Engineer: The target is a STAS-like domain-containing protein from Limosilactobacillus: MKKIIVKDLIKSDSATSPEKAEPLYNALVESVNNEEKVSVDFSNLVTITTAFFNSSIGKLYSTYSADTLNKFIKLDGKTLTTLQFDKLKLVMQNAKSKLSENDIQEEID

The starting nanobody is: QVQLVESGGGLVQAEGSLRLSCLVSGDFFNYGFIGWYRQAPGKQREFVARILLNGTIDYADSVRGRFTISKDNSKKTLYLQMGSLQPEDTAVYYCRLFGKDDYWGQGTQVTVSS

The two are predicted to dock like this:
Amino acid sequence: MKKIIVKDLIKSDSATSPEKAEPLYNALVESVNNEEKVSVDFSNLVTITTAFFNSSIGKLYSTYSADTLNKFIKLDGKTLTTLQFDKLKLVMQNAKSKLSENDIQEEID
Amino acid sequence: QVQLVESGGGLVQAEGSLRLSCLVSGDFFNYGFIGWYRQAPGKQREFVARILLNGTIDYADSVRGRFTISKDNSKKTLYLQMGSLQPEDTAVYYCRLFGKDDYWGQGTQVTVSS
């Protein structure tokens, strides 16, 4: 299984902006399109913002289903602090909810 | 739901050309790629060419330089222009849309005779 070390990929210990998120987003898109499993290691980051998570992880939900992402992408939660993990969970829930709003309209009836 | 319908297959002589079409119908947004795969008798389905959402085009080495993938968004149609066809290109060609779901067409037969 291929491993992405975010600090090494973005060449910074500050995962703070959409621009810094772009290399991670592109690497994940490449892995999913190639149907290759990948794990993401968040070790040794001083700061990770909601903006970074939205632009790297949340954005994937606009293109791929949750099932597809879960099949190929493992986010290593052990490499996040509790607060960082909570930020990631909220980002993922929000990204899924926007897609589910469309599905919910069809299902509520 | 998305449906994919291939057409343009047939019998062609070696060194000949064919153009395959894949009509995309139904609602869809944002996907990873749209592309062509093929399956020869007794073999596994193999990648031929794809266009990623960002416009990047990938080809299998076996077809690079001979095949050209393109799309017409206004007609919702994906194309595969196949040139310099050889008997080993004989296969059923499938259109694939990969993203939210994994959609495949029914396939179109291409037969290249010597």

How does it sit?

Analyst: All structures and outcomes here are computed, and none comes from an assay. Numbering is sequential along each chain, not an antibody scheme. The binder's CDR1 and CDR2 meet target Asn33, Asn34 and Thr63. Its CDR3 spans target Val32, Glu35 and the stretch from Tyr61 to Thr68.

Engineer: What does Arg96 to Tyr do in the binder's CDR3?

Analyst: It brings a large predicted loss. Arg96 forms a salt bridge with target Glu35, which neutral tyrosine cannot replace, and the mutant has no reliable pose.

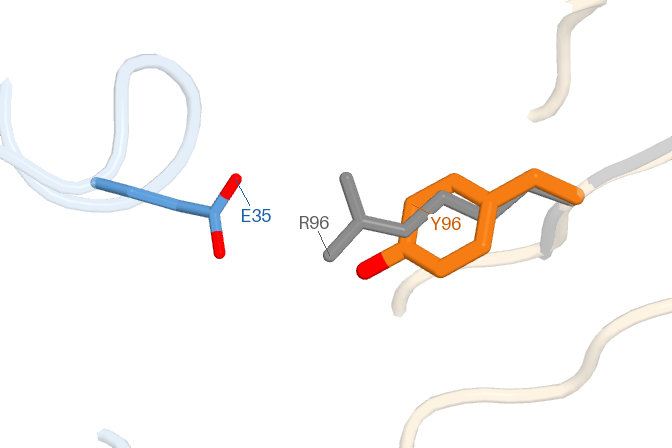
Arg96 to Tyr by target Glu35, overlaid on the earlier pose, with the old side chain gray, the new orange and target residues blue. The close-ups each come from a single predicted structure, whose polar contacts are dashed; the discussion ignores those that don't recur across predictions.

Engineer: And Lys100 to Tyr, also in CDR3?

Analyst: That ranks far worse. Lys100 hydrogen-bonds to target Tyr61, Thr63 and Ser65 and rests against target Thr63 and Leu99. Tyrosine leaves the placement uncertain, perhaps because a rigid ring cannot follow lysine's flexible path.

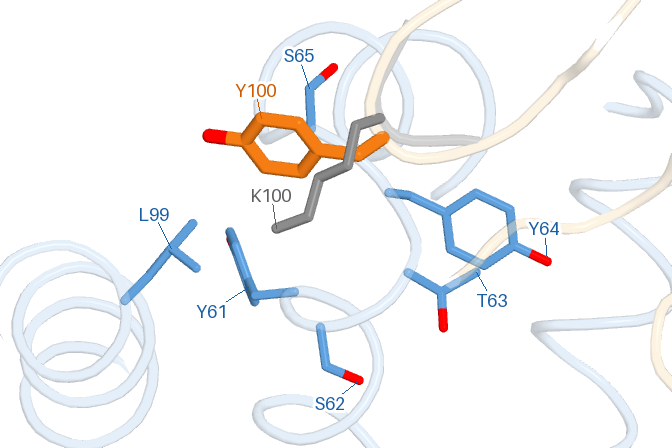
Lys100 to Tyr near target Tyr61 through Ser65 and Leu99.

Engineer: What about Thr56 to Arg in CDR2?

Analyst: It is expected to help. Threonine has no lasting contact, while the longer, positive arginine reaches target Glu30 for a salt bridge, though binder Phe98 loses its packing against target Tyr64. This mutant becomes the reference.

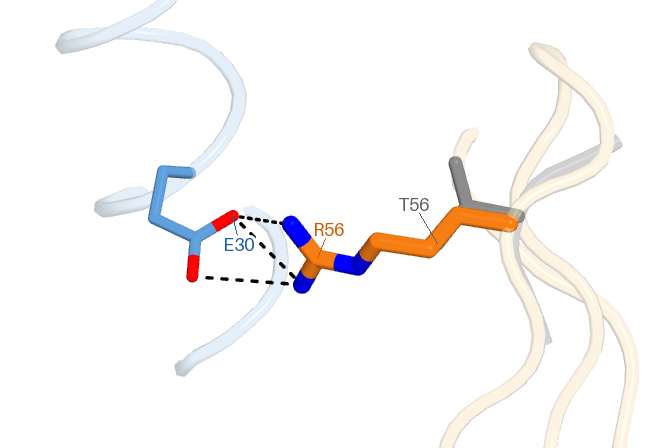
Thr56 to Arg beside target Glu30.

Engineer: Suppose Arg56 to Pro comes with Gly99 to Ala in CDR3.

Analyst: Predicted binding is much weaker, with no dependable pose. Proline gives up the bridge to target Glu30, and alanine adds bulk where glycine skims target Thr63 through Ser65 and Thr68. Either could be responsible.

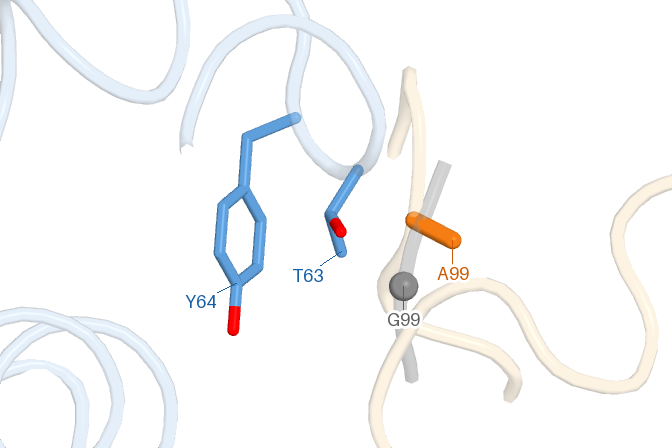
Gly99 to Ala near target Thr63 and Tyr64.

Engineer: How does Arg56 to Leu compare?

Analyst: It ranks worse. Uncharged leucine cannot pair with target Glu30 and finds no stable contact instead, so the bridge seems useful in this reference.

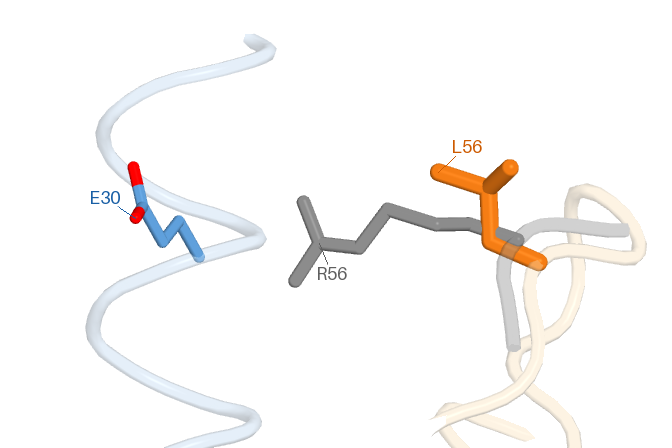
Arg56 to Leu beside target Glu30.

Engineer: Is anything different with Asn54 to Asp in CDR2?

Analyst: The ranking is essentially unchanged. Neither residue holds a contact with the target, and although binder Phe98 picks up packing against target Thr68, the reference keeps Asn54.

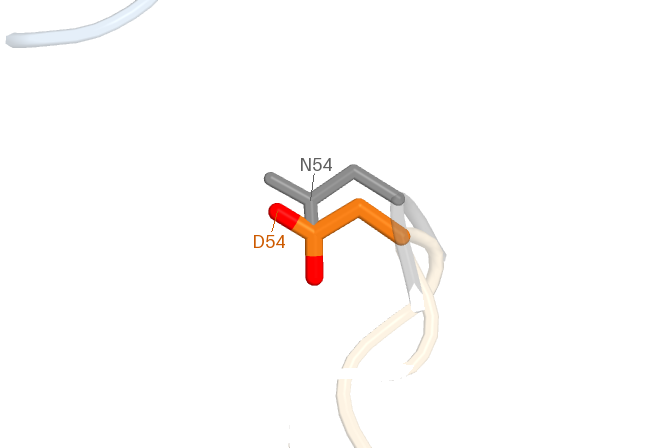
Asn54 to Asp, with no target residue close enough to draw.

Engineer: What happens with Asp101 to Gly in CDR3?

Analyst: There is a large predicted gain, making this the reference. Neither residue engages the target steadily, but the backbone hydrogen bond to target Ser65 passes from binder Lys100 to Gly99. Glycine's flexibility may let the loop settle better, or shedding a negative charge may matter.

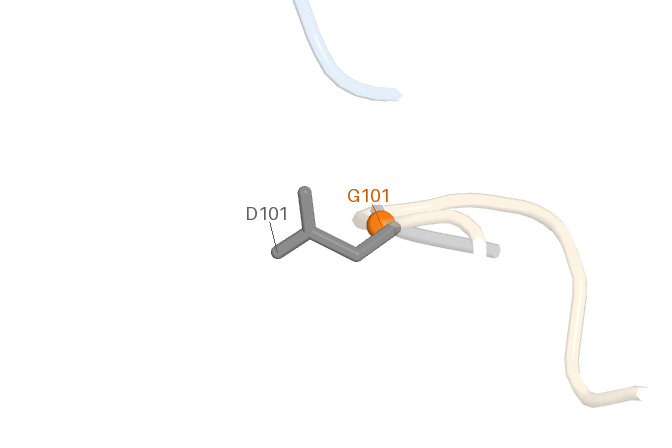
Asp101 to Gly, with no target residue within drawing range.

Engineer: And Phe33 to Asn in the binder's CDR1?

Analyst: That is expected to be a much weaker binder. The ring lies against target Asn33, and a small polar amide probably cannot supply that broad surface. No convincing pose emerges.

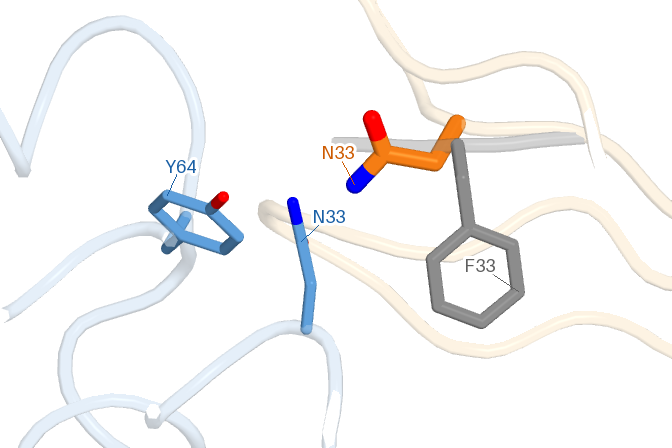
Phe33 to Asn near target Asn33 and Tyr64, overlaid on the earlier pose.

Engineer: How does Gly99 to Phe fare?

Analyst: It ranks far worse, with no trustworthy placement. Gly99 bonds backbone to backbone with target Ser65, an approach that probably leaves little room for a side chain.

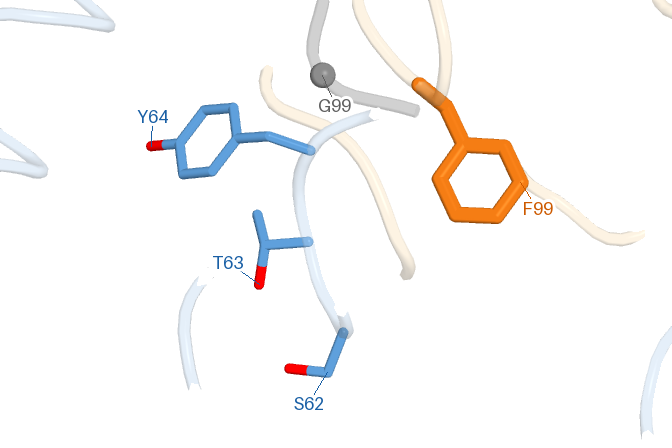
Gly99 to Phe near target Ser62, Thr63 and Tyr64, overlaid on the earlier pose.

Engineer: Take Gly32 to Ala in CDR1 together with Gly99 to Val.

Analyst: The pair is expected to hurt badly, and the pose is unresolved. Gly32 brushes target Asn33, Thr63 and Tyr64, while Gly99 holds target Ser65. Crowding is plausible at either position.

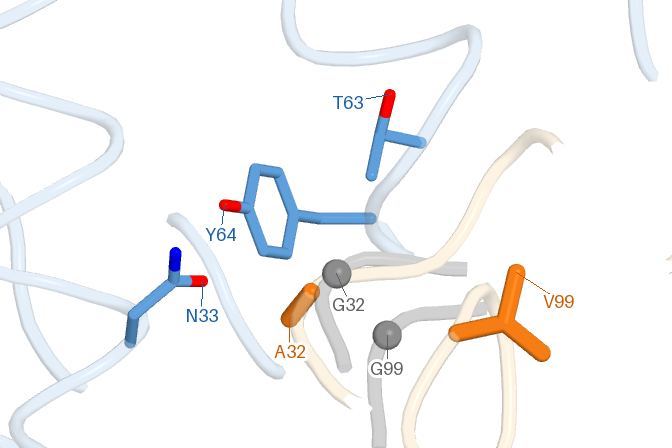
Gly32 to Ala and Gly99 to Val near target Asn33, Thr63 and Tyr64.

Engineer: What about Phe29 to Ser in CDR1 with Arg56 to Asp?

Analyst: Predicted binding is stronger, and this becomes the reference. The bridge to target Glu30 goes, and neither Phe29 nor the new residues keep a target contact. However, binder Asn30 gains a hydrogen bond to target Thr63, and the Gly32 backbone gains one to target Asn33. CDR1 may sit better, though neither replacement can be credited alone. The bridge is evidently dispensable here.

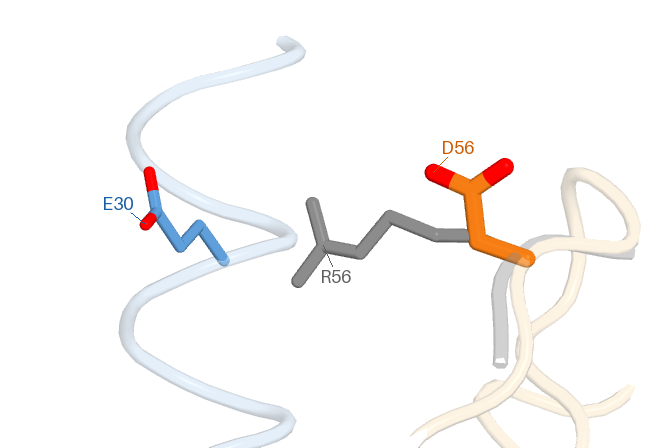
Arg56 to Asp beside target Glu30.

Engineer: And Gly32 to Ala with Arg50 to Asn in CDR2?

Analyst: Together they give a large predicted loss and no credible pose. Gly32 bonds to target Asn33, while Arg50 lies against it and hydrogen-bonds to its backbone and to target Asn34. The shorter asparagine may not reach, but alanine could also be responsible.

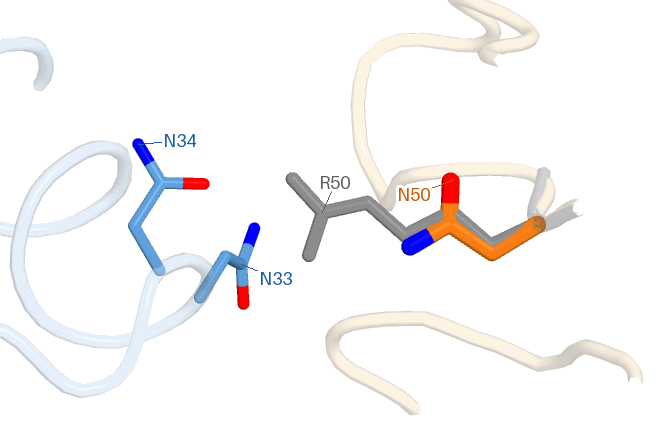
Arg50 to Asn near target Asn33 and Asn34, overlaid on the earlier pose.

Engineer: Where does Arg96 to Lys land?

Analyst: It ranks far worse, although lysine keeps the salt bridge to target Glu35. Binder Phe98 gains packing against target Asn33 and Glu35, and Gly99 bonds to target Thr68. Meanwhile, binder Asn30 loses its bond to target Thr63, and Arg50 its packing against target Asn33. Arginine's broad, flat tip may position the interface in a way charge alone cannot.

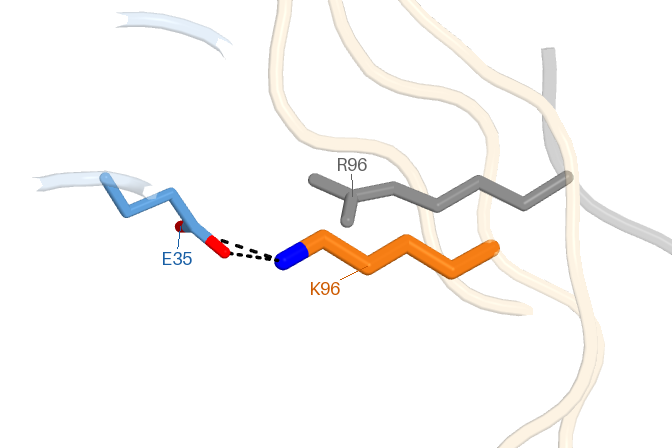
Arg96 to Lys beside target Glu35.

Engineer: How about Asn30 to Asp in CDR1 plus Leu52 to Val in CDR2?

Analyst: This mutant is expected to be a weaker binder. Asn30 hydrogen-bonds to target Thr63 and the Ser62 backbone, whereas aspartate only grazes them. Leucine and valine both just brush target Asn33. Losing the amide's hydrogen-bond donor is a likely cause, but it is not isolated.

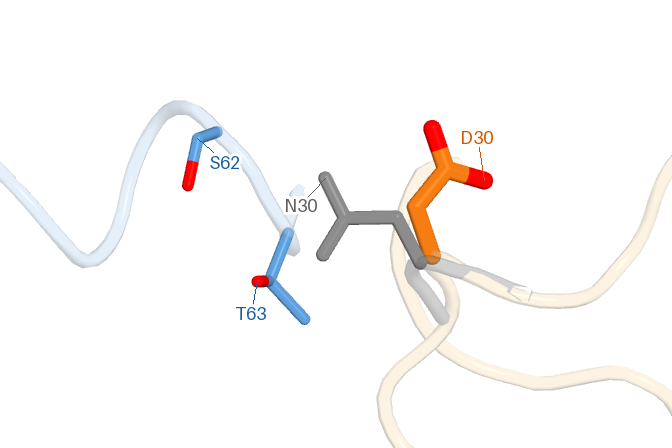
Asn30 to Asp near target Ser62 and Thr63.

Engineer: What does Gly32 to Ile do?

Analyst: Predicted binding is far weaker, with no settled pose. The branched side chain probably obstructs the close approach that lets the glycine backbone bond to target Asn33.

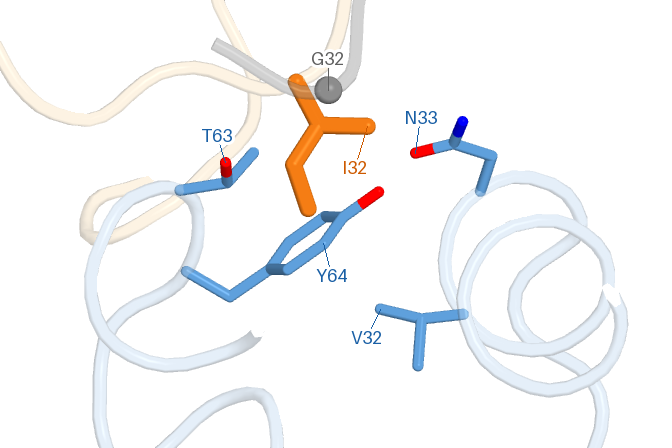
Gly32 to Ile near target Val32, Asn33, Thr63 and Tyr64, overlaid on the earlier pose.

Engineer: And Tyr31 to Phe in CDR1 with Gly99 to Ala?

Analyst: That is expected to hurt greatly. Either ring makes only glancing contact with target Thr63. Alanine loses the backbone bond to target Ser65 and merely skims that stretch, though binder Lys100 gains packing against target Tyr64. Even a methyl may be too much here, but the replacements come together.

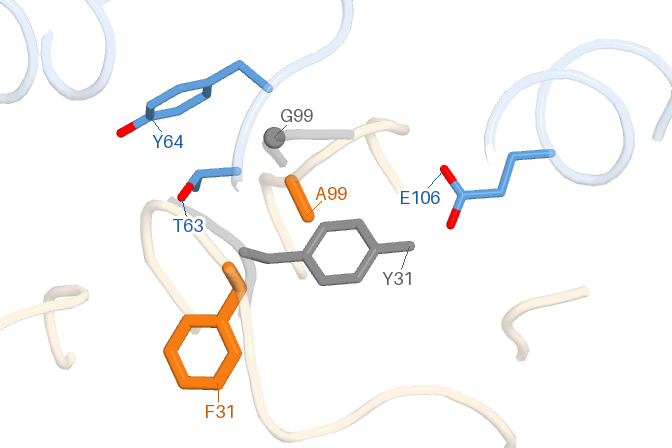
Tyr31 to Phe and Gly99 to Ala near target Thr63, Tyr64 and Glu106.

Engineer: Which design comes out best overall?

Analyst: The one carrying Phe29 to Ser, Thr56 to Asp and Asp101 to Gly. It ranks far better than the start and has a confidently predicted interface: QVQLVESGGGLVQAEGSLRLSCLVSGDFSNYGFIGWYRQAPGKQREFVARILLNGDIDYADSVRGRFTISKDNSKKTLYLQMGSLQPEDTAVYYCRLFGKGDYWGQGTQVTVSS

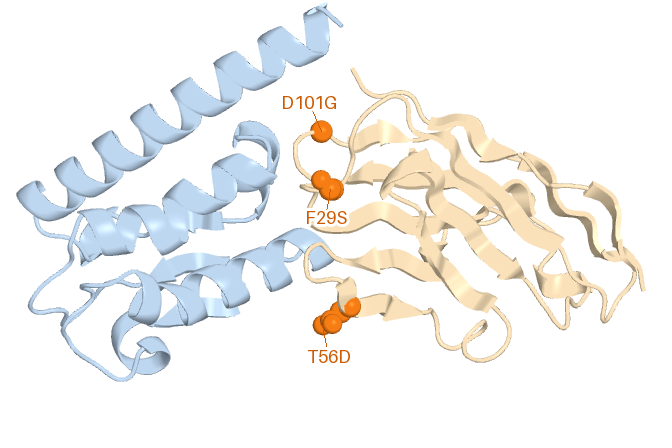
The final complex, with the target pale blue, the binder pale orange and side chains differing from the start as orange spheres.

Engineer: What does this target want from a binder?

Analyst: The predictions favor Arg96, specifically arginine, facing target Glu35, and the Phe33 ring against target Asn33. They favor flexible Lys100, which in the final design lies along target Thr63 and pairs with target Glu106. Gly32 and Gly99 seem to let the backbone reach target Asn33 and Ser65.

On evidence from paired replacements only, they also favor long, hydrogen-bonding Arg50 at target Asn33 and Asn34, and the Asn30 amide at target Ser62 and Thr63. Binder Phe98 against target Val32 and Thr68, and Leu53 against target Thr63, add hydrophobic packing but are never varied.

The predictions disfavor bulk at binder positions 32 and 99, tyrosine at 96 or 100, and a small polar residue at 33. They favor leaving that core intact and adjusting its neighbors, most clearly with glycine at 101.